Researcher: The target is a nucleotidyltransferase domain-containing protein from Bacteroidota, possibly a single domain of it, and the binder is a nanobody.

Target sequence: MDTATREYLLAKKEKVSKQFKKVMQELYGERLAKVILYGSYARGDFHEESDIDFLVVLNDESINTFREVKFVNEQINKIVLEWSMAISFVPMNIKRFEKAKTPLLHFIRKEGKIL

Starting nanobody: EVQLVESGGGQVETGGSLRLSCQASGSTSSILDMAWFRQRPGKEREFVATIFIDDDSVTYGSSVKGRFTISRDNAKSTVYLQMNSLKPEDTAVYYCYAHLPGSESWGQGTQVTVSS

In silico complex, binder last:
Amino acid sequence: MDTATREYLLAKKEKVSKQFKKVMQELYGERLAKVILYGSYARGDFHEESDIDFLVVLNDESINTFREVKFVNEQINKIVLEWSMAISFVPMNIKRFEKAKTPLLHFIRKEGKIL
Amino acid sequence: EVQLVESGGGQVETGGSLRLSCQASGSTSSILDMAWFRQRPGKEREFVATIFIDDDSVTYGSSVKGRFTISRDNAKSTVYLQMNSLKPEDTAVYYCYAHLPGSESWGQGTQVTVSS
Repeated sequence: MDTATREYLLAKKEKVSKQFKKVMQELYGERLAKVILYGSYARGDFHEESDIDFLVVLNDESINTFREVKFVNEQINKIVLEWSMAISFVPMNIKRFEKAKTPLLHFIRKEGKIL
Repeated sequence: EVQLVESGGGQVETGGSLRLSCQASGSTSSILDMAWFRQRPGKEREFVATIFIDDDSVTYGSSVKGRFTISRDNAKSTVYLQMNSLKPEDTAVYYCYAHLPGSESWGQGTQVTVSS
């Protein structure tokens, strides 16, 4: 990927990240603990077909992942269509975020950026 | 649909300045950002600068930062690229670009030639 395409994608990623966080705040309200950017856009090794990866941490004691995906899907798709940038949404309850030792969470704790 | 027409290209000596203009027409209220890209001889098209319509925030490519300025007028249908301290490596066809939800428009391009 050439340098010019990279810089433009980073500019759009900033706009998408702000809009994504705003939409999560509107949908979740007090349930929302934090939104974390991770993956290739957080590391800087993205390519033009990379998803923008967001972890959405919720204050709930437990969550049903399929229910949360259904809840946010329409609004996320509007952002994707508007900006022509793919988004990956991963919900997680705060206890799991703080305690689990999965490979994914290892990388998020190392490279993730709280929005 | 949006149509873009560039103007202001030409020939200038090293160290000189040029101002490019891009007039947008059509469904311009849907534009999210307007940008300049350029294509140097034998190279792929590269990003130069963009201005986002919602808040007028700007981003520049690293090769032009500090030398080029993107702006738009209060009518918000015209975008400018002020190019200062021009170098021979700035020689390129400059393209105006508009990003809309789910689509994009490109101008026909305007030639900028910087002589030594």

Where is the site?

Modeller: It is mostly helical, spanning target residues Asp2 to Lys15 and Leu81 to Ser84. Numbering is sequential along each chain, with no antibody scheme. All structures and outcomes here are computed predictions, untested by experiment.

Researcher: In the nanobody's CDR3, Tyr97 packs against the target's Tyr8. What does Y97F do?

Modeller: Predicted binding is about the same, so the starting design remains the current lead. Phe97 also packs on Tyr8, suggesting that the hydroxyl adds little here.

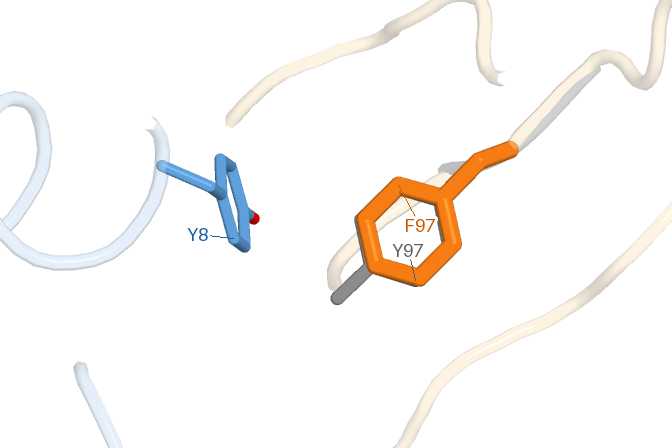
Y97F beside the target's Tyr8, with the old side chain gray, the new one orange and target residues blue. These views use one predicted model apiece and draw its polar contacts as dashes; some don't hold up in repeat predictions, and the text doesn't count them.

Researcher: Asp33 in CDR1 touches that same tyrosine and hydrogen bonds to it. What about D33K?

Modeller: It comes out far behind in the prediction, with no reliable pose, and is dropped. A long, positive side chain may fit poorly beside Tyr8 and the target's Lys12.

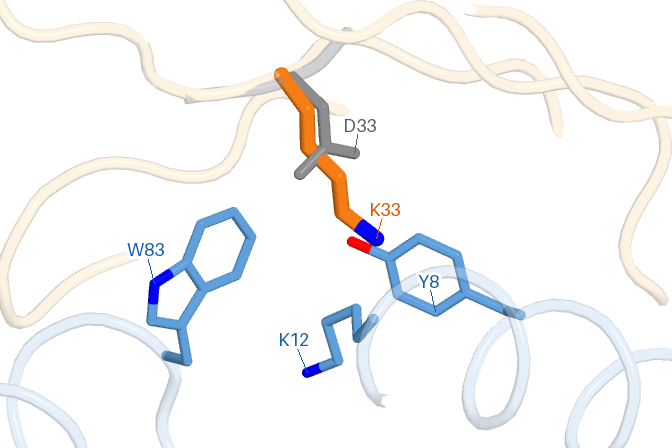
D33K laid onto the earlier design's pose, with target Tyr8, Lys12 and Trp83.

Researcher: Gly102 in CDR3 makes a backbone-to-backbone hydrogen bond with the target's Leu81. How does G102D fare?

Modeller: It is expected to be a much weaker binder, and its placement is uncertain. Glycine stays, perhaps because the loop needs a backbone shape that aspartate adopts less easily.

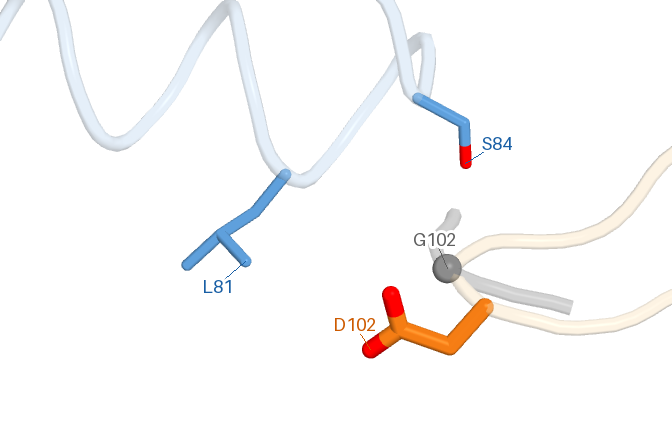
G102D with target Leu81 and Ser84.

Researcher: His99, also in CDR3, rests on the target's Trp83 and hydrogen bonds to the backbone of Glu82. And H99F?

Modeller: That mutation is predicted to boost binding and gives the new lead. Phe99 packs against target Lys12, Trp83 and Ser84. The bond to Glu82 goes, as does one from the nanobody's Ser57 to target Lys15. A larger, nonpolar ring against tryptophan and lysine's hydrocarbon stem probably outweighs those losses.

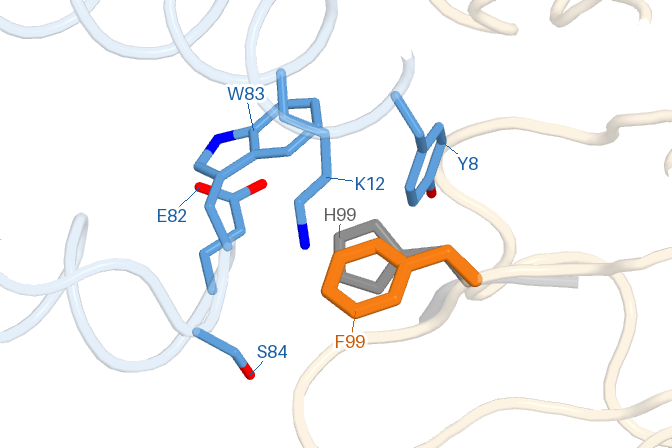
H99F among target Tyr8, Lys12, Glu82, Trp83 and Ser84.

Researcher: Asp56 in CDR2 has no lasting contact with the target. Does D56N matter?

Modeller: It comes out level in the prediction and is not kept. Asn56 makes no steady contact either, so the charge here seems unimportant.

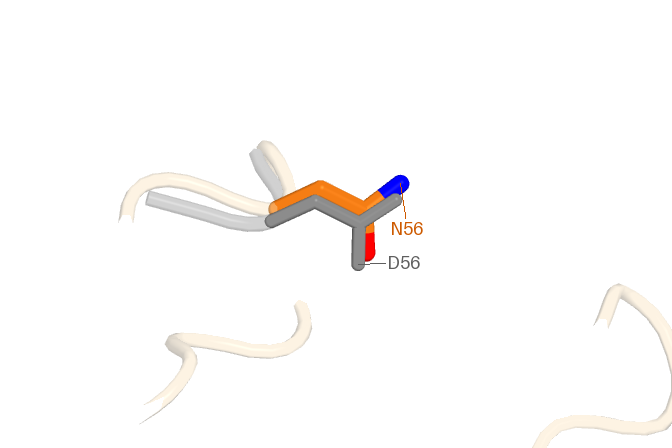
D56N, with no target residue close enough to draw.

Researcher: What if the nanobody's Tyr97, packed on target Tyr8, is changed by Y97K?

Modeller: The variant is expected to be a weaker binder, so Tyr97 stays. Lys97 hydrogen bonds to Tyr8, while the nanobody's Ser57 and Gly102 bond to Lys15 and Leu81. These apparently cannot replace the lost ring packing.

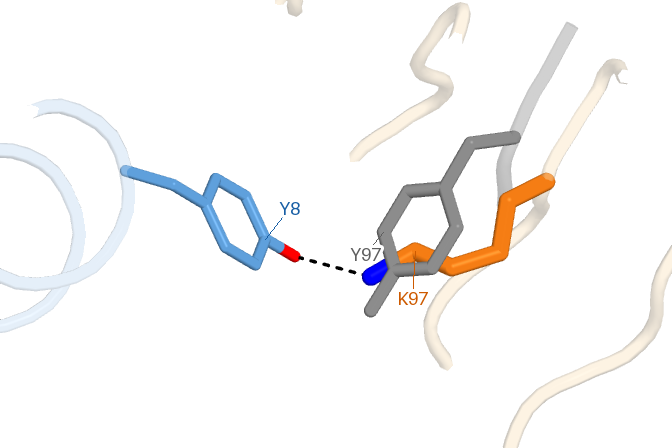
Y97K beside target Tyr8.

Researcher: Take D33N+V58A. Asp33 packs on and hydrogen bonds to target Tyr8, while Val58 in CDR2 makes no steady contact.

Modeller: The pair comes out ahead in the prediction and is carried forward. Asn33 keeps the hydrogen bond without the packing, Ala58 has no regular contact, and the nanobody's Tyr97 gains a hydrogen bond to Tyr8. A neutral amide may be easier to bury than a charge, but neither mutation can be credited alone.

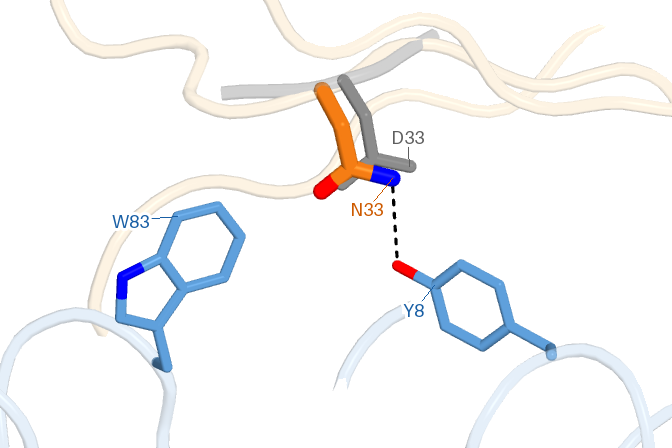
D33N with target Tyr8 and Trp83.

Researcher: In the current lead, Phe99 lies against target Lys12 and Trp83. What happens with F99Q?

Modeller: It is predicted to diminish binding sharply and is discarded. Gln99 hydrogen bonds to Tyr8 and the backbone of Trp83. Elsewhere in the nanobody, Ser57 and Gly102 regain their bonds and Thr50 packs on Tyr8, while Phe37 loses touch with target Ala4. Again, added polar contacts seem a poor trade for a ring.

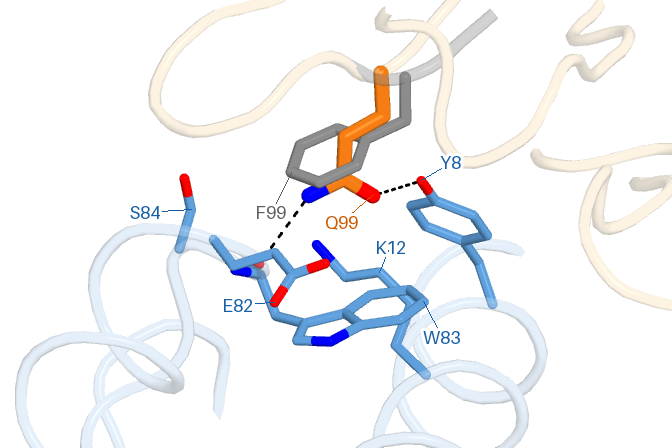
F99Q among target Tyr8, Lys12, Glu82, Trp83 and Ser84.

Researcher: Phe52 in CDR2 touches the target's Ala11, Lys15 and Trp83. How about F52V?

Modeller: That falls far behind in the prediction, without a dependable pose, so Phe52 remains. Valine is probably too short to span both segments of the site.

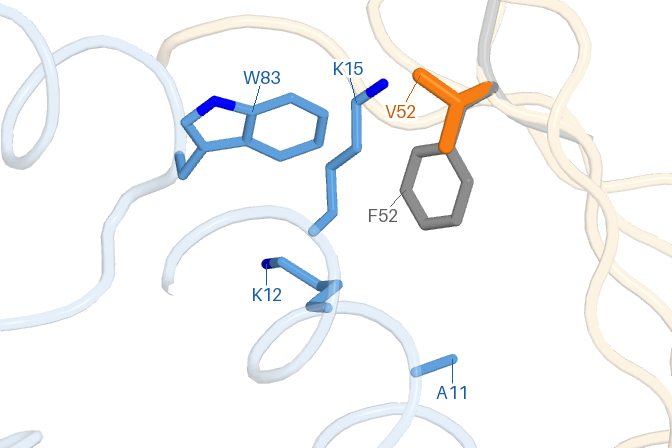
F52V overlaid on the earlier design's pose, with target Ala11, Lys12, Lys15 and Trp83.

Researcher: Asp54 in CDR2 forms a salt bridge with target Lys15, and Phe99 packs on Lys12 and Trp83. What does D54Y+F99L give?

Modeller: A much weaker binder is expected, with no convincing placement, and neither mutation is kept. The pair removes both a complementary charge and an aromatic ring, and either loss could be responsible.

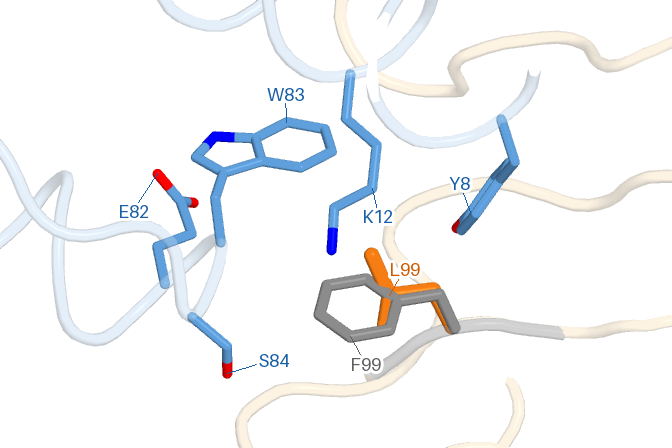
F99L placed on the earlier design's pose, with target Tyr8, Lys12, Glu82, Trp83 and Ser84.

Researcher: And F99I alone, replacing that ring against Lys12 and Trp83?

Modeller: It is predicted to diminish binding greatly and yields no trustworthy pose, leaving the lead unchanged. Being hydrophobic seems insufficient. Histidine and phenylalanine share a flat ring, which branched isoleucine cannot imitate.

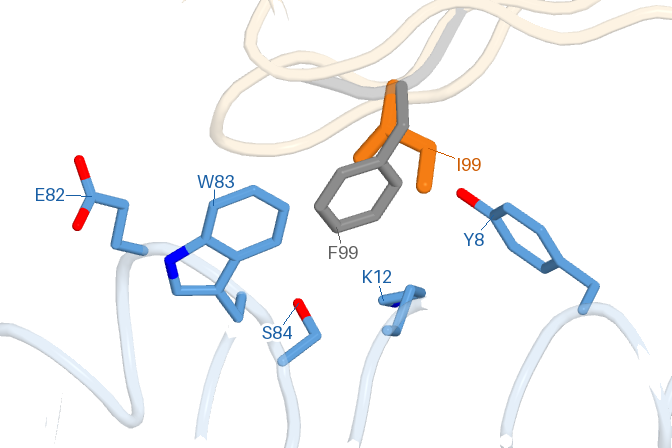
F99I laid onto the earlier design's pose, with target Tyr8, Lys12, Glu82, Trp83 and Ser84.

Researcher: The nanobody's Tyr97 now both packs on and hydrogen bonds to target Tyr8. What of Y97W?

Modeller: This variant comes out far behind in the prediction and is set aside. Its pose is unresolved, but tryptophan may be too bulky for a space that accepts tyrosine or phenylalanine.

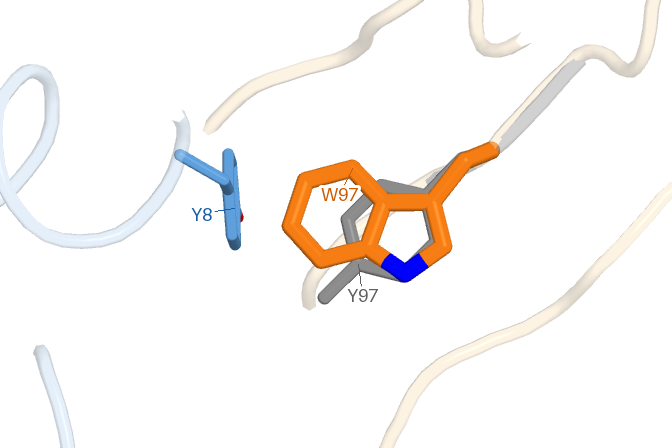
Y97W on the earlier design's pose, beside target Tyr8.

Researcher: Pro101 in CDR3 sits against the target's Glu82. What is the effect of P101V?

Modeller: Predicted binding drops steeply, and no clear pose emerges. Proline is retained, and its rigid ring may help hold the loop in shape.

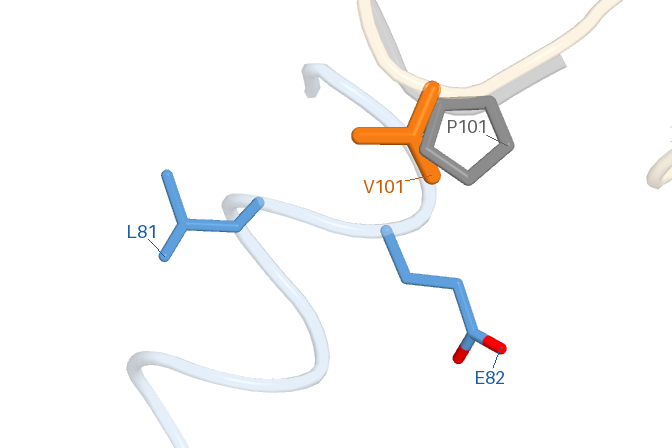
P101V overlaid on the earlier design's pose, with target Leu81 and Glu82.

Researcher: Thr59 in CDR2 packs against target Ala11. How does T59I compare?

Modeller: It is expected to be a stronger binder and becomes the current lead. Ile59 keeps Ala11 and also reaches Glu14, plausibly covering more of the helix with nonpolar surface. The nanobody's framework residue Arg45 also gains a salt bridge to target Asp2, packing on Ala4 and a hydrogen bond to Thr5. The local contacts do not explain that distant change.

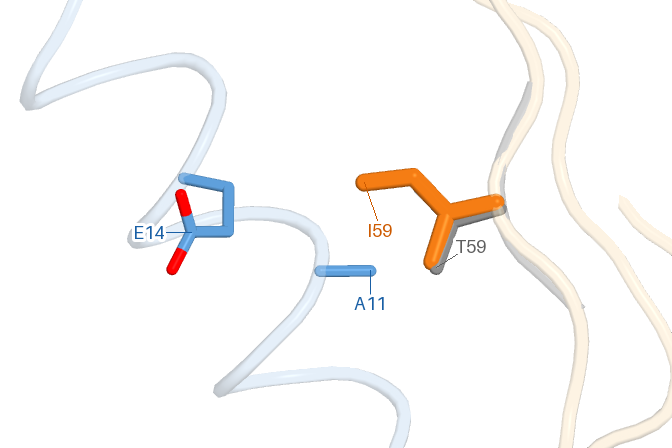
T59I with target Ala11 and Glu14.

Researcher: With Ile59 in place, Phe99 still packs on target Lys12 and Trp83. How does F99Q fare in this background?

Modeller: It again comes out far behind in the prediction, this time without a credible pose. Phe99 stays, as the added contacts elsewhere apparently do not make its ring dispensable.

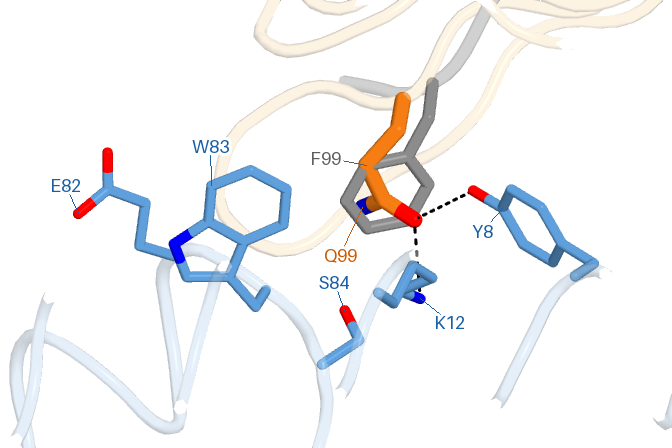
F99Q with target Tyr8, Lys12, Glu82, Trp83 and Ser84.

Researcher: Thr50 in CDR2 only grazes the target's Tyr8 and Ala11. What about T50W?

Modeller: It is predicted to diminish binding severely and is not adopted. With no reliable pose the cause is uncertain, though the gap may be too small for tryptophan.

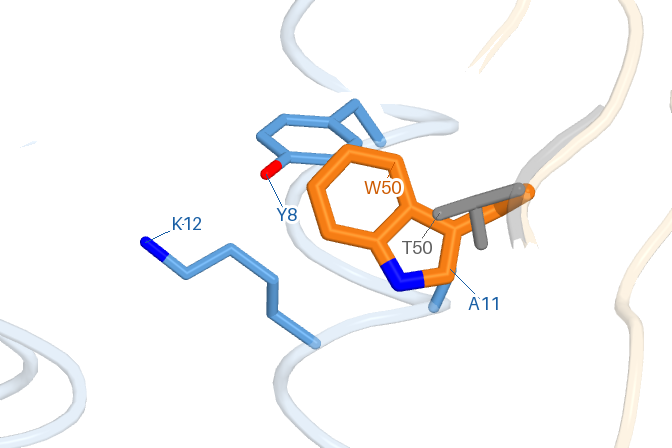
T50W laid onto the earlier design's pose, with target Tyr8, Ala11 and Lys12.

Researcher: Which design is best overall?

Modeller: The one carrying D33N+V58A+T59I+H99F. It comes out far ahead of the start in the prediction, and its interface is modelled with confidence.

Final nanobody: EVQLVESGGGQVETGGSLRLSCQASGSTSSILNMAWFRQRPGKEREFVATIFIDDDSAIYGSSVKGRFTISRDNAKSTVYLQMNSLKPEDTAVYYCYAFLPGSESWGQGTQVTVSS

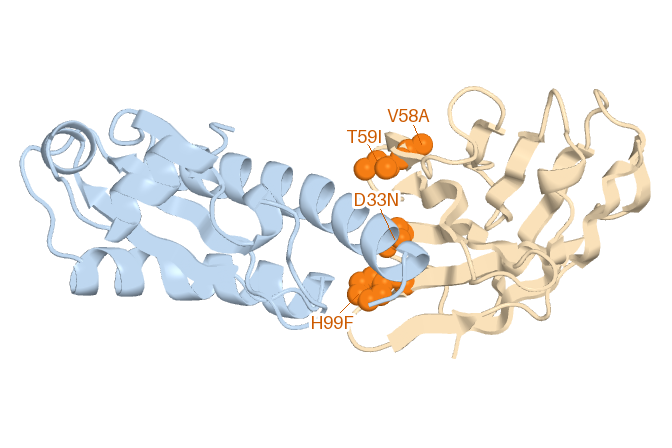
The whole final complex, with the target pale blue, the nanobody pale orange and side chains that differ from the start as orange spheres.

Researcher: So what does this target want from a binder?

Modeller: The predictions favor well-fitted rings around the target's Tyr8 and Trp83. On the nanobody, that means phenylalanine at 52 and 99, and tyrosine or phenylalanine at 97. Framework Phe37 and Phe47 also pack on Tyr8, and Leu32 on Trp83, though none of these is varied. The favored design has a short hydrogen-bonding side chain at 33 and isoleucine at 59, and keeps Pro101 and Gly102.

Around that core, Asp54 and Asp55 pair with target Lys15, Arg45 with Asp2, and Ser62 hydrogen bonds to Glu7. The predictions argue against lysine at 33 or 97, tryptophan at 50 or 97, shrinking residue 52, and giving up the ring at 99, even for extra hydrogen bonds.